Interviewer: What surface does this minibinder cover?

Designer: A mostly helical face of a Rap1a immunity protein domain-containing protein from Sphingomonas, where nonpolar and aromatic side chains mix with polar and charged ones. All structures and outcomes here are computed, so they are plausible but untested.

Interviewer: The target's sequence is MWIALALIQAVSAPLPAGVEDDLTCLAIIAATANKAPPQEQSGLQGGFMYFMGRIDHAAPGFDYPAHLVRLIDDAEGNTKIQAARPRCVAKLREISGSLAKWGEHLQKRNQK

The starting binder's sequence is GESFREEILRNFRRIFRNALRIMLRILEEYPEDDPEDLEEYFAFFAGEEGPEFREFFSRFLRRMYRFMRENFGPEELEEFLLSD

Backbone model:
């Protein structure tokens, strides 16, 4: 019984809830961060760390490169990434005050 | 030229490396054995984002700190952070 359930879970187990959505937001940040104005870089960096923190909490040991390649190479991957953009931006706006304060604090430390 | 996949992975690596640099700057002020000082950083932001954001970000920082302690000496960490 338990061996058959373990094999089924190992072969077909989905990612924990929200991980695919958060990974998509990481992909959006990675695709656009180097093109963003300098004043937005700290917020995008903070958003990157935020989404990674959520994934790391839900799926410890998550293989980011392997799953990014999987997402990008999926026939619907680019569509999924672009469709997720409004949700990712809304989440970043929701936490933007904290990200901006965090970014400013870290910039001051890097100057010393 | 560089494919879309290669660009995404290169940018991901660069942003991740910047996250490690940020962690090093934070940890210069907070000794490795005192996680309460990291909570002081998060208390600075707690009034705006609530405990869920603070919990996830704190877990990420602690795990990145542990990862760096377990896998890098100072020279190896410097080489990793300087690579592009």
């Amino acid at each position: 019984m338990w061996i058959a359930l373990a094999l089924i879970q190992a072969v077909s187990a989905p990612l924990p809830a929200g991980v695919e959505d958060d990974l998509t937001c990481l992909a959006i940040i990675a695709a656009t961060a180097n093109k963003a104005p300098p004043q937005e870089q700290s917020g995008l960096q903070g958003g990157f760390m935020y989404f990674m923190g959520r994934i790391d909490h839900a799926a410890p040991g998550f293989d980011y490169p392997a799953h990014l390649v999987r997402l990008i190479d999926d026939a619907e991957g680019n569509t999924k990434i672009q469709a997720a953009r409004p949700r990712c931006v809304a989440k970043l706006r929701e936490i933007s005050g904290s990200l901006a304060k965090w970014g400013e604090h870290l910039q001051k430390r890097n100057q010393k | 030229g560089e494919s879309f996949r290669e660009e995404i992975l290169r940018n991901f690596r660069r942003i991740f490396r910047n996250a490690l640099r940020i962690m090093l700057r934070i940890l210069e002020e907070y000794p490795e054995d005192d996680p309460e000082d990291l909570e002081e950083y998060f208390a600075f932001f707690a009034g705006e984002e609530g405990p869920e954001f603070r919990e996830f970000f704190s877990r990420f920082l602690r795990r990145m700190y542990r990862f760096m302690r377990e896998n890098f000496g100072p020279e190896e960490l410097e080489e990793f952070l300087l690579s592009d």

Swaps always name binder residues. My colleague thinks Asn11Lys binds more poorly than the start. Is that true?

Designer: Yes, it is predicted to, and no reliable binding mode emerges. Asn11, in the first helix, hydrogen-bonds to the target's Asn34 and Ala30 backbone. A long, charged lysine probably cannot replace a short amide there.

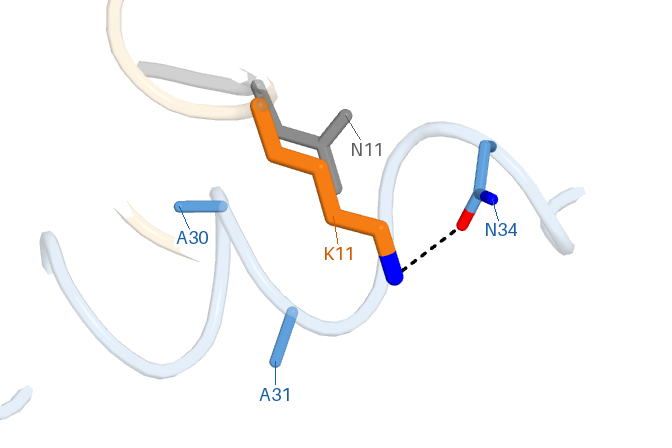
Asn11Lys near target Ala30, Ala31 and Asn34, with the old side chain gray, the new orange and target residues blue. Here and below, any dashes link polar atoms that lie close in one sampled model; a bond that most other predictions lack is treated as absent in the text.

Interviewer: Is the effect of Leu9Gln + Ala19Leu + Glu29Gln + Glu48Met on affinity positive, negative or null?

Designer: Negative in the model, again without a dependable placement. Originally, Leu9 rests on target Leu68 and Val69, Ala19 meets Met49, and Glu29 pairs with Arg109, while the loop residue Glu48 only grazes Ser98. Added polarity, crowding or the lost charge could each be responsible.

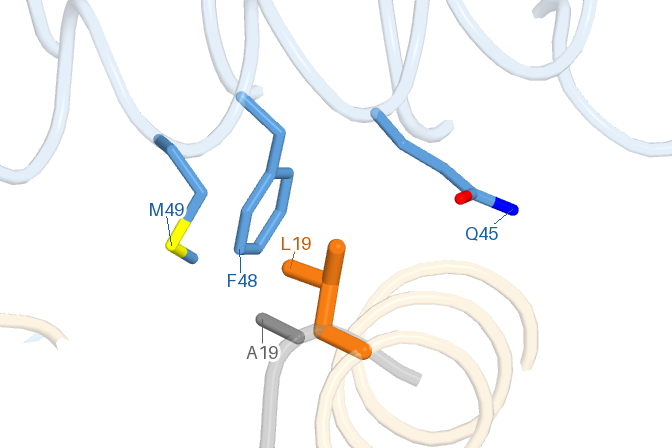
Ala19Leu beside target Gln45, Phe48 and Met49.

Interviewer: Your verdict on Arg5Ile + Ile15Trp + Ala19Phe: help, hindrance or neither?

Designer: A predicted hindrance, leaving the docking uncertain. Isoleucine cannot keep Arg5's salt bridge to target Asp73. The new rings may also be too large where Ile15 meets target Ile29, Ala33 and Phe48, and Ala19 meets Met49.

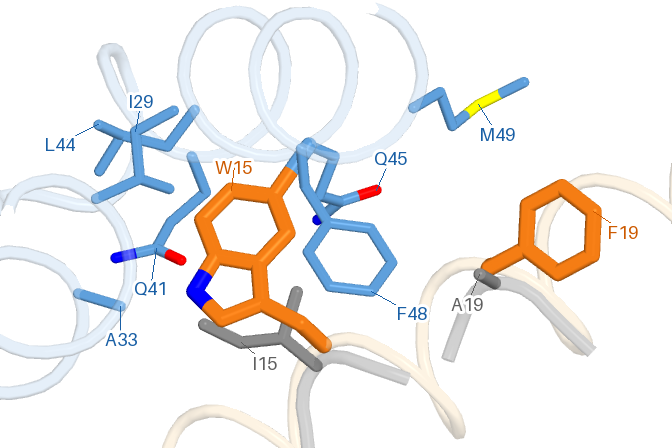
Ile15Trp + Ala19Phe among target Ile29, Ala33, Gln45, Phe48 and Met49.

Interviewer: Does Ile15Leu weaken binding, as my colleague suspects?

Designer: No, predicted binding is stronger, and this mutant becomes the current lead. Leucine keeps target Ile29, Phe48 and the backbone hydrogen bond to Gln45, while trading Ala33 for packing against Ala30 and Gln45. The binder's Asn18 also gains a hydrogen bond to Gln45. Branching farther from the backbone seems to fit better, and generally suits helices.

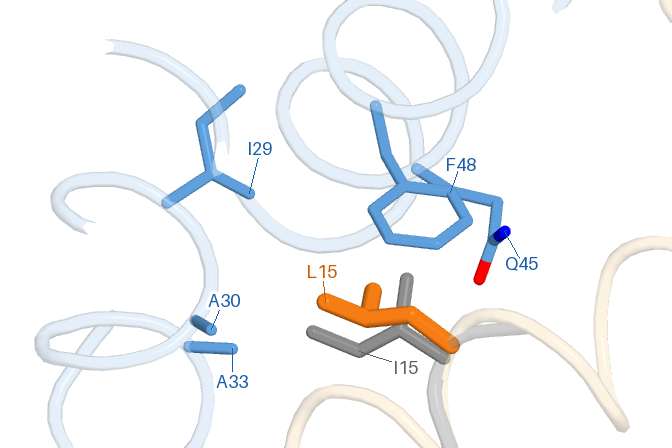
Ile15Leu with target Ile29, Ala30, Ala33, Gln45 and Phe48.

Interviewer: Is Ile26Leu positive, negative or null?

Designer: Null by prediction, so it is not kept. In the current lead, Ile26 has no lasting contact with the target. Leucine reaches target Arg109, apparently to little benefit.

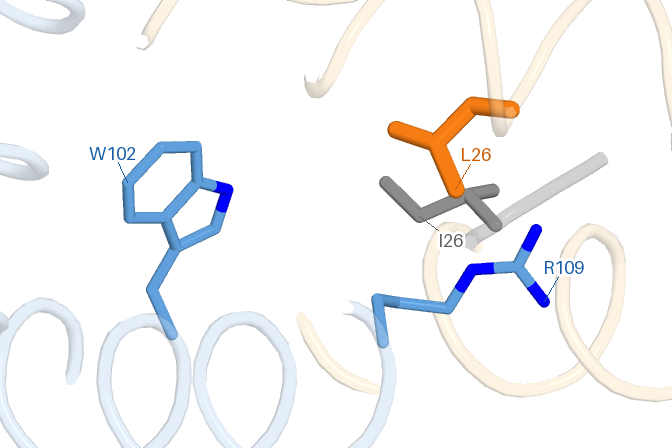
Ile26Leu near target Trp102 and Arg109.

Interviewer: Does Arg14Gln + Leu15Gly + Phe53Tyr help or hinder?

Designer: It hinders modelled binding. Glycine keeps the backbone bond to target Gln45 but loses all of leucine's packing, and Asn18's hydrogen bond disappears. Position 14 had little contact to lose, and Tyr53, in the third helix, still meets target Tyr50. I suspect the glycine, though it is not isolated.

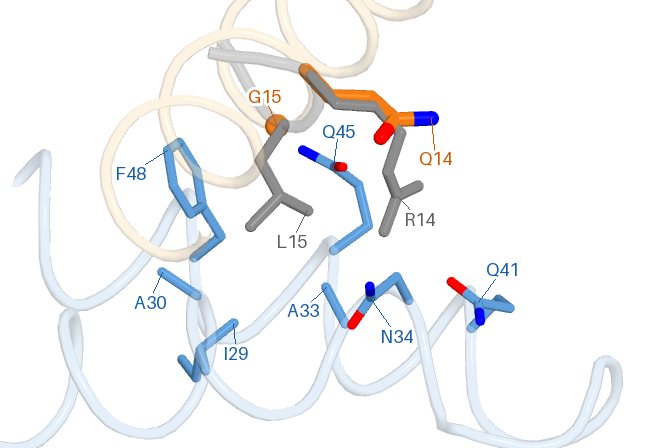
Leu15Gly + Arg14Gln near target Ile29, Ala30, Asn34, Gln45 and Phe48.

Interviewer: My colleague expects poorer binding from Ala19Ser + Phe56Tyr + Arg59Tyr + Phe60His. Do you agree?

Designer: No, it is predicted to bind far more strongly, and becomes the current lead. Ser19 stays against target Met49 and adds a hydrogen bond to Gln45. On the third helix, Tyr56 extends its reach from target Gly53 and His57 to Tyr50 and Arg54. Tyr59 exchanges a hydrogen bond to His57 for packing against it and Asp56, and His60 touches Met49 as well as Met52. Rings with polar groups may suit this partly charged surface, but no single swap can take the credit.

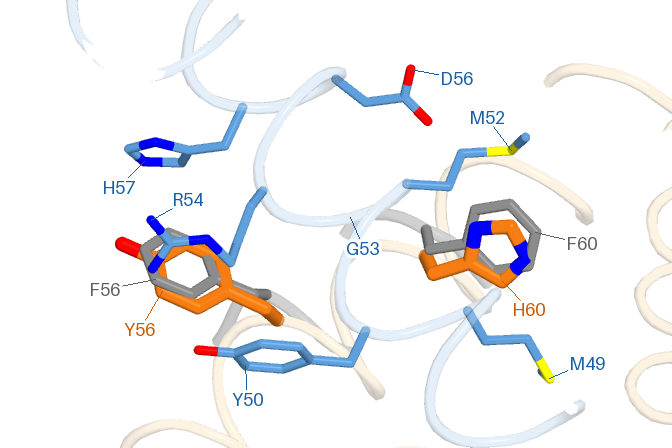
Phe56Tyr + Phe60His against target Met49, Tyr50, Met52, Gly53, Arg54 and His57.

Interviewer: What sign has the effect of Glu39Ala + Phe42Met + Phe53Ala + His60Phe?

Designer: Strongly negative, the model says. Phe53 lies against target Tyr50, Ile95, Ser98 and Leu99, and alanine gives all of that up, plausibly the main cost. Phe60 keeps target Met52 but trades Met49 for Gly53. Positions 39 and 42, on the second helix, make no stable contact before or after.

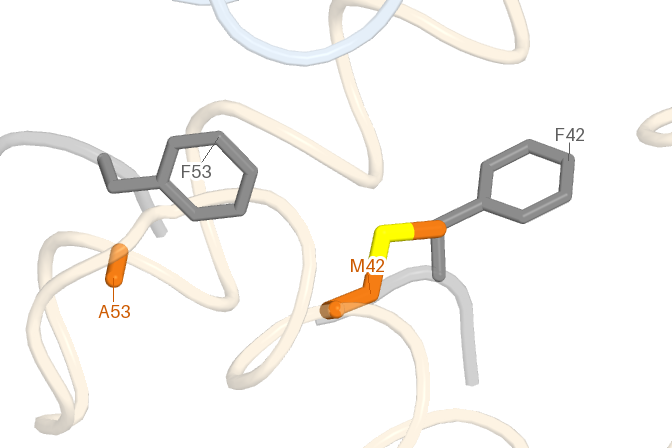
Phe53Ala + Phe42Met, with the old binder laid onto the new pose and no target residue close enough to draw.

Interviewer: And your verdict on Phe12Tyr + Phe16Ala + Ser19Asn?

Designer: A large predicted hindrance. Phe12 sits among target Phe48, Met52, Tyr64 and Leu68; tyrosine loses Met52 and picks up Pro65. Ala16 lets go of Met52 too, while Asn19 retains serine's contacts. That points, without proof, to poorer filling of this hydrophobic patch.

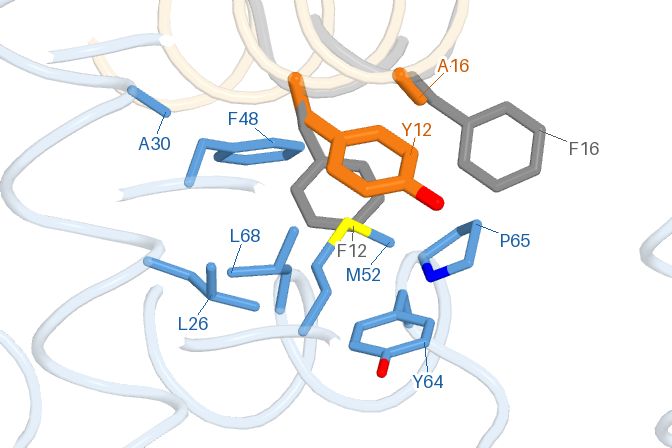
Phe12Tyr + Phe16Ala with target Phe48, Met52, Tyr64, Pro65 and Leu68.

Interviewer: Is my colleague right that Phe4Trp + Glu7Asn + Tyr56Val + Phe57Ala binds less well?

Designer: Yes, according to the prediction. Trp4 spreads from target Ile72 to Gly77, Asn78 and Ile81, and Asn7 hydrogen-bonds to Asn34 and the Ala31 backbone. But Val56 loses the tyrosine's contacts, Ala57 loses target Met49 and Trp102, and the binder shifts. Gains on the first helix apparently cannot offset losses on the third.

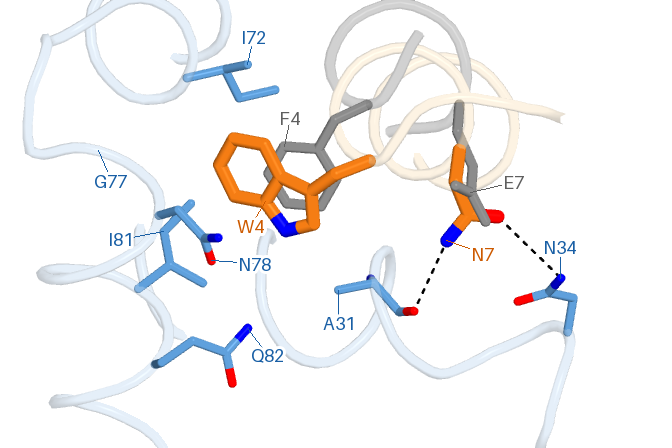
Phe4Trp + Glu7Asn near target Ala31, Asn34, Ile72, Gly77, Asn78 and Ile81.

Interviewer: Positive, negative or null for Ser19Gly + Arg25Ser + Glu32Ile + Tyr56Glu?

Designer: Sharply negative in the model, with no trustworthy arrangement. The swaps remove Ser19's hydroxyl, which bonds to target Gln45, Arg25's long side chain, which bonds to Asn110 and the Arg109 backbone, and Tyr56's ring. Glu32, in a loop, had no regular partner. I cannot apportion the blame.

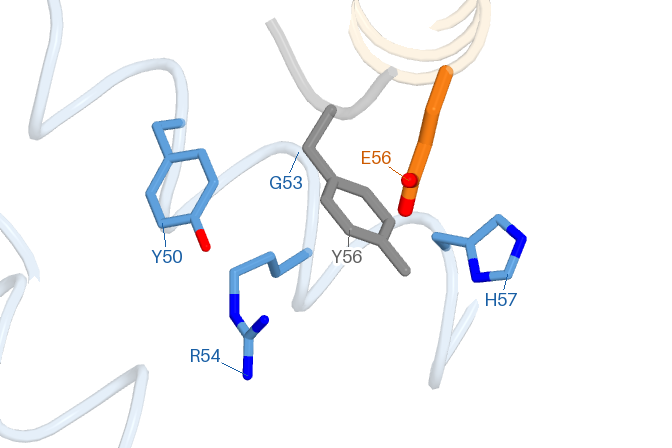
Tyr56Glu, laid onto the earlier design's pose, beside target Tyr50, Gly53, Arg54 and His57.

Interviewer: Is Phe4Arg + Phe57Met + Ser83Gln a help or a hindrance?

Designer: A predicted help, making it the current lead. Met57 keeps target Met49 and Trp102 and adds Tyr50, perhaps because a flexible chain fits between them better. On the second helix, Tyr41 gains a hydrogen bond to target Trp102 and Phe42 settles against it. Arg4 gives up target Ile72, and position 83 stays out of contact. Methionine is the likeliest contributor, but does not come alone.

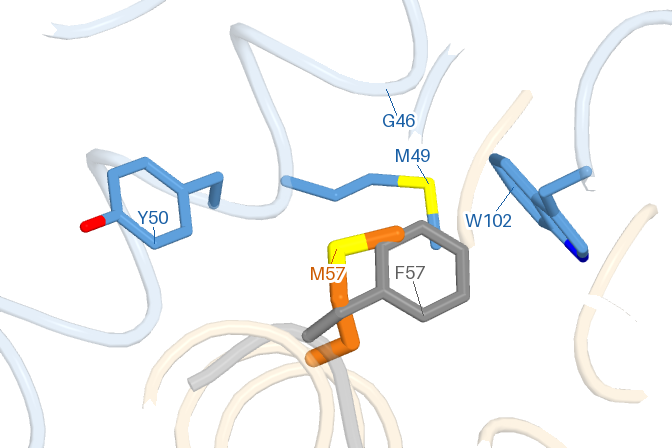
Phe57Met among target Gly46, Met49, Tyr50 and Trp102.

Interviewer: My colleague thinks Ala46Leu loosens binding. Does it?

Designer: Yes, that is the prediction. Ala46, on the second helix, nestles against target Ser98 and makes a backbone hydrogen bond to it. Leucine loses both and touches Trp102 instead, suggesting that this close approach needs a small side chain.

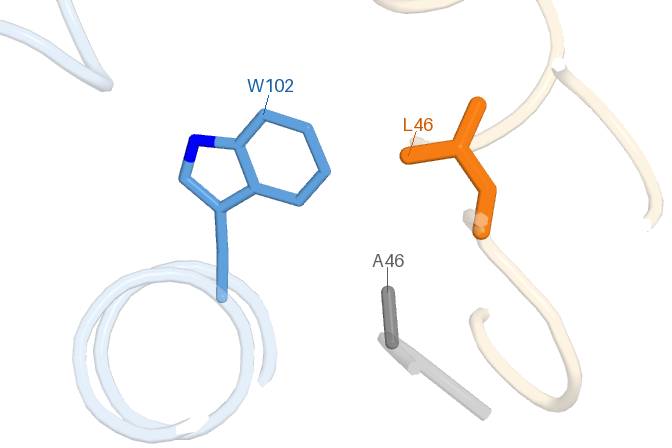
Ala46Leu near target Trp102, with the old binder laid onto the new pose.

Interviewer: Which way does Ile8Val move affinity?

Designer: Neither way appreciably in the model, so Ile8 stays. Both side chains meet target Ala31 and Ile72, and the extra carbon seems dispensable.

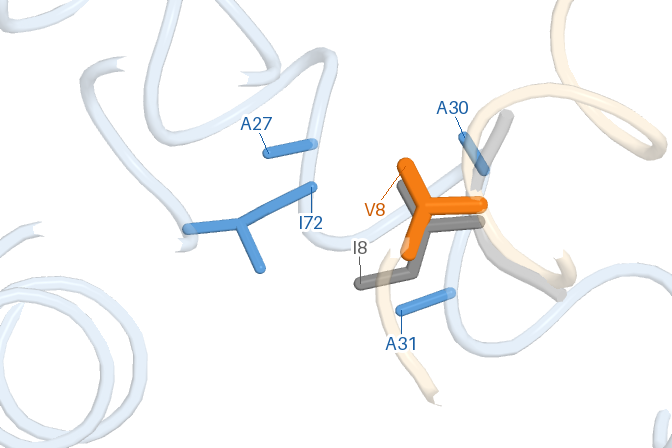
Ile8Val with target Ala27, Ala30, Ala31 and Ile72.

Interviewer: What is your verdict on Glu7Ile + Tyr30Glu + Glu49Ala + Phe53Tyr?

Designer: A hindrance to predicted binding. Ile7 forfeits the salt bridge to target Lys35, and Tyr41's bond to target Trp102 disappears. Glu30 loses only a glancing contact with His105. Ala49 gains target Ser98, and Tyr53 keeps phenylalanine's partners while adding Tyr50. The lost polar interactions may outweigh that packing.

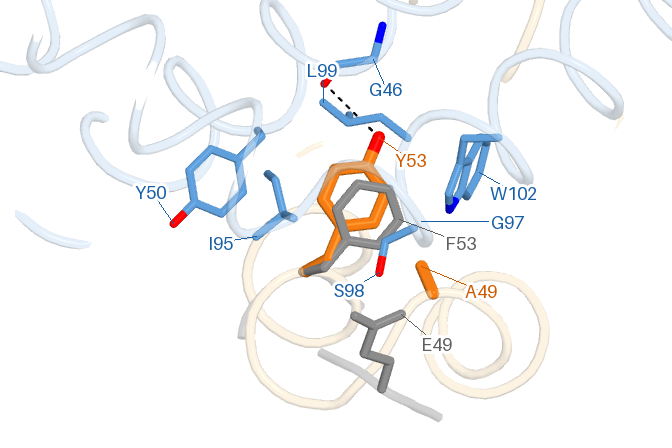
Phe53Tyr + Glu49Ala near target Tyr50, Ile95, Gly97, Ser98 and Leu99.

Interviewer: Does Glu29Trp bind more poorly, as my colleague believes?

Designer: Yes, it is expected to. Tryptophan lies across target Leu106, Arg109 and Asn110, but gives up glutamate's salt bridge with Arg109. Here, complementary charge appears to be worth more than a broader contact.

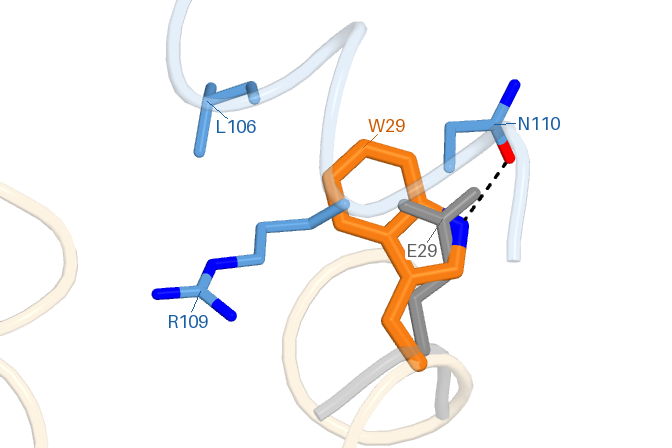
Glu29Trp beside target Leu106, Arg109 and Asn110.

Interviewer: Is Glu49Ile positive, negative or null?

Designer: Null in the model, and it is not adopted. Glu49, in a loop, only brushes target Gly97 and Ser98. Isoleucine packs against Ser98, and the backbone of the binder's Gly50 bonds to it. However, Phe42 loses target Trp102 and Met57 loses Tyr50, so the changes may cancel.

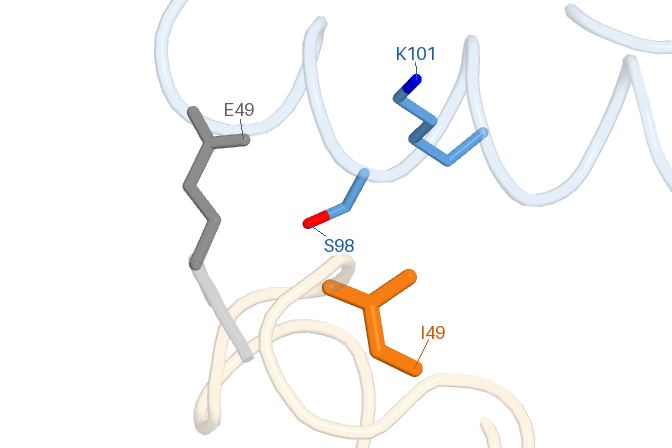
Glu49Ile near target Ser98 and Lys101, with the old binder laid onto the new pose.

Interviewer: Which design is best overall?

Designer: The one carrying Phe4Arg + Ile15Leu + Ala19Ser + Phe56Tyr + Phe57Met + Arg59Tyr + Phe60His + Ser83Gln. It is predicted to bind far better than the start, with a confidently modelled interface. Its sequence is GESRREEILRNFRRLFRNSLRIMLRILEEYPEDDPEDLEEYFAFFAGEEGPEFREYMSYHLRRMYRFMRENFGPEELEEFLLQD

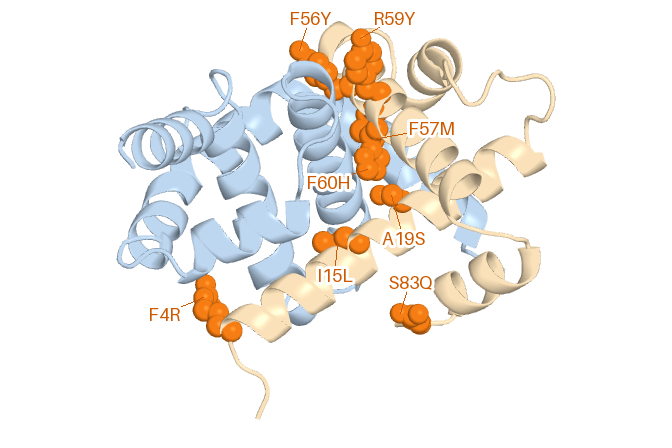
The whole final complex, target pale blue and binder pale orange, with side chains that differ from the start as orange spheres.

Interviewer: So what does this target want from a binder?

Designer: The predictions favor a hydrophobic center with matched polar partners around it. On the binder's first helix, that means Phe12 and Phe16 over target Phe48 and Met52, leucine at 15, isoleucine or valine at 8, and Asn11 bonding to the target's Ala30 backbone. Asn18 and a small, polar Ser19 serve target Gln45.

On the second helix, they favor a small Ala46 against target Ser98, and the rings of Tyr41 and Phe42 at Trp102. On the third, they favor Phe53 over target Ile95 and Leu99, Met57 between Met49 and Trp102, and polar rings at 56, 59 and 60, although that evidence comes from combined swaps.

They also favor keeping the charge pairs, most clearly binder Glu29 with target Arg109, and more tentatively Glu7 with Lys35 and Arg5 with Asp73. Avoid lysine at 11 and bulk at 46, and be wary of large residues at 19 or of stripping the side chains at 15, 16, 53, 56 and 57. Extra packing at 26 or 49 brings no predicted gain.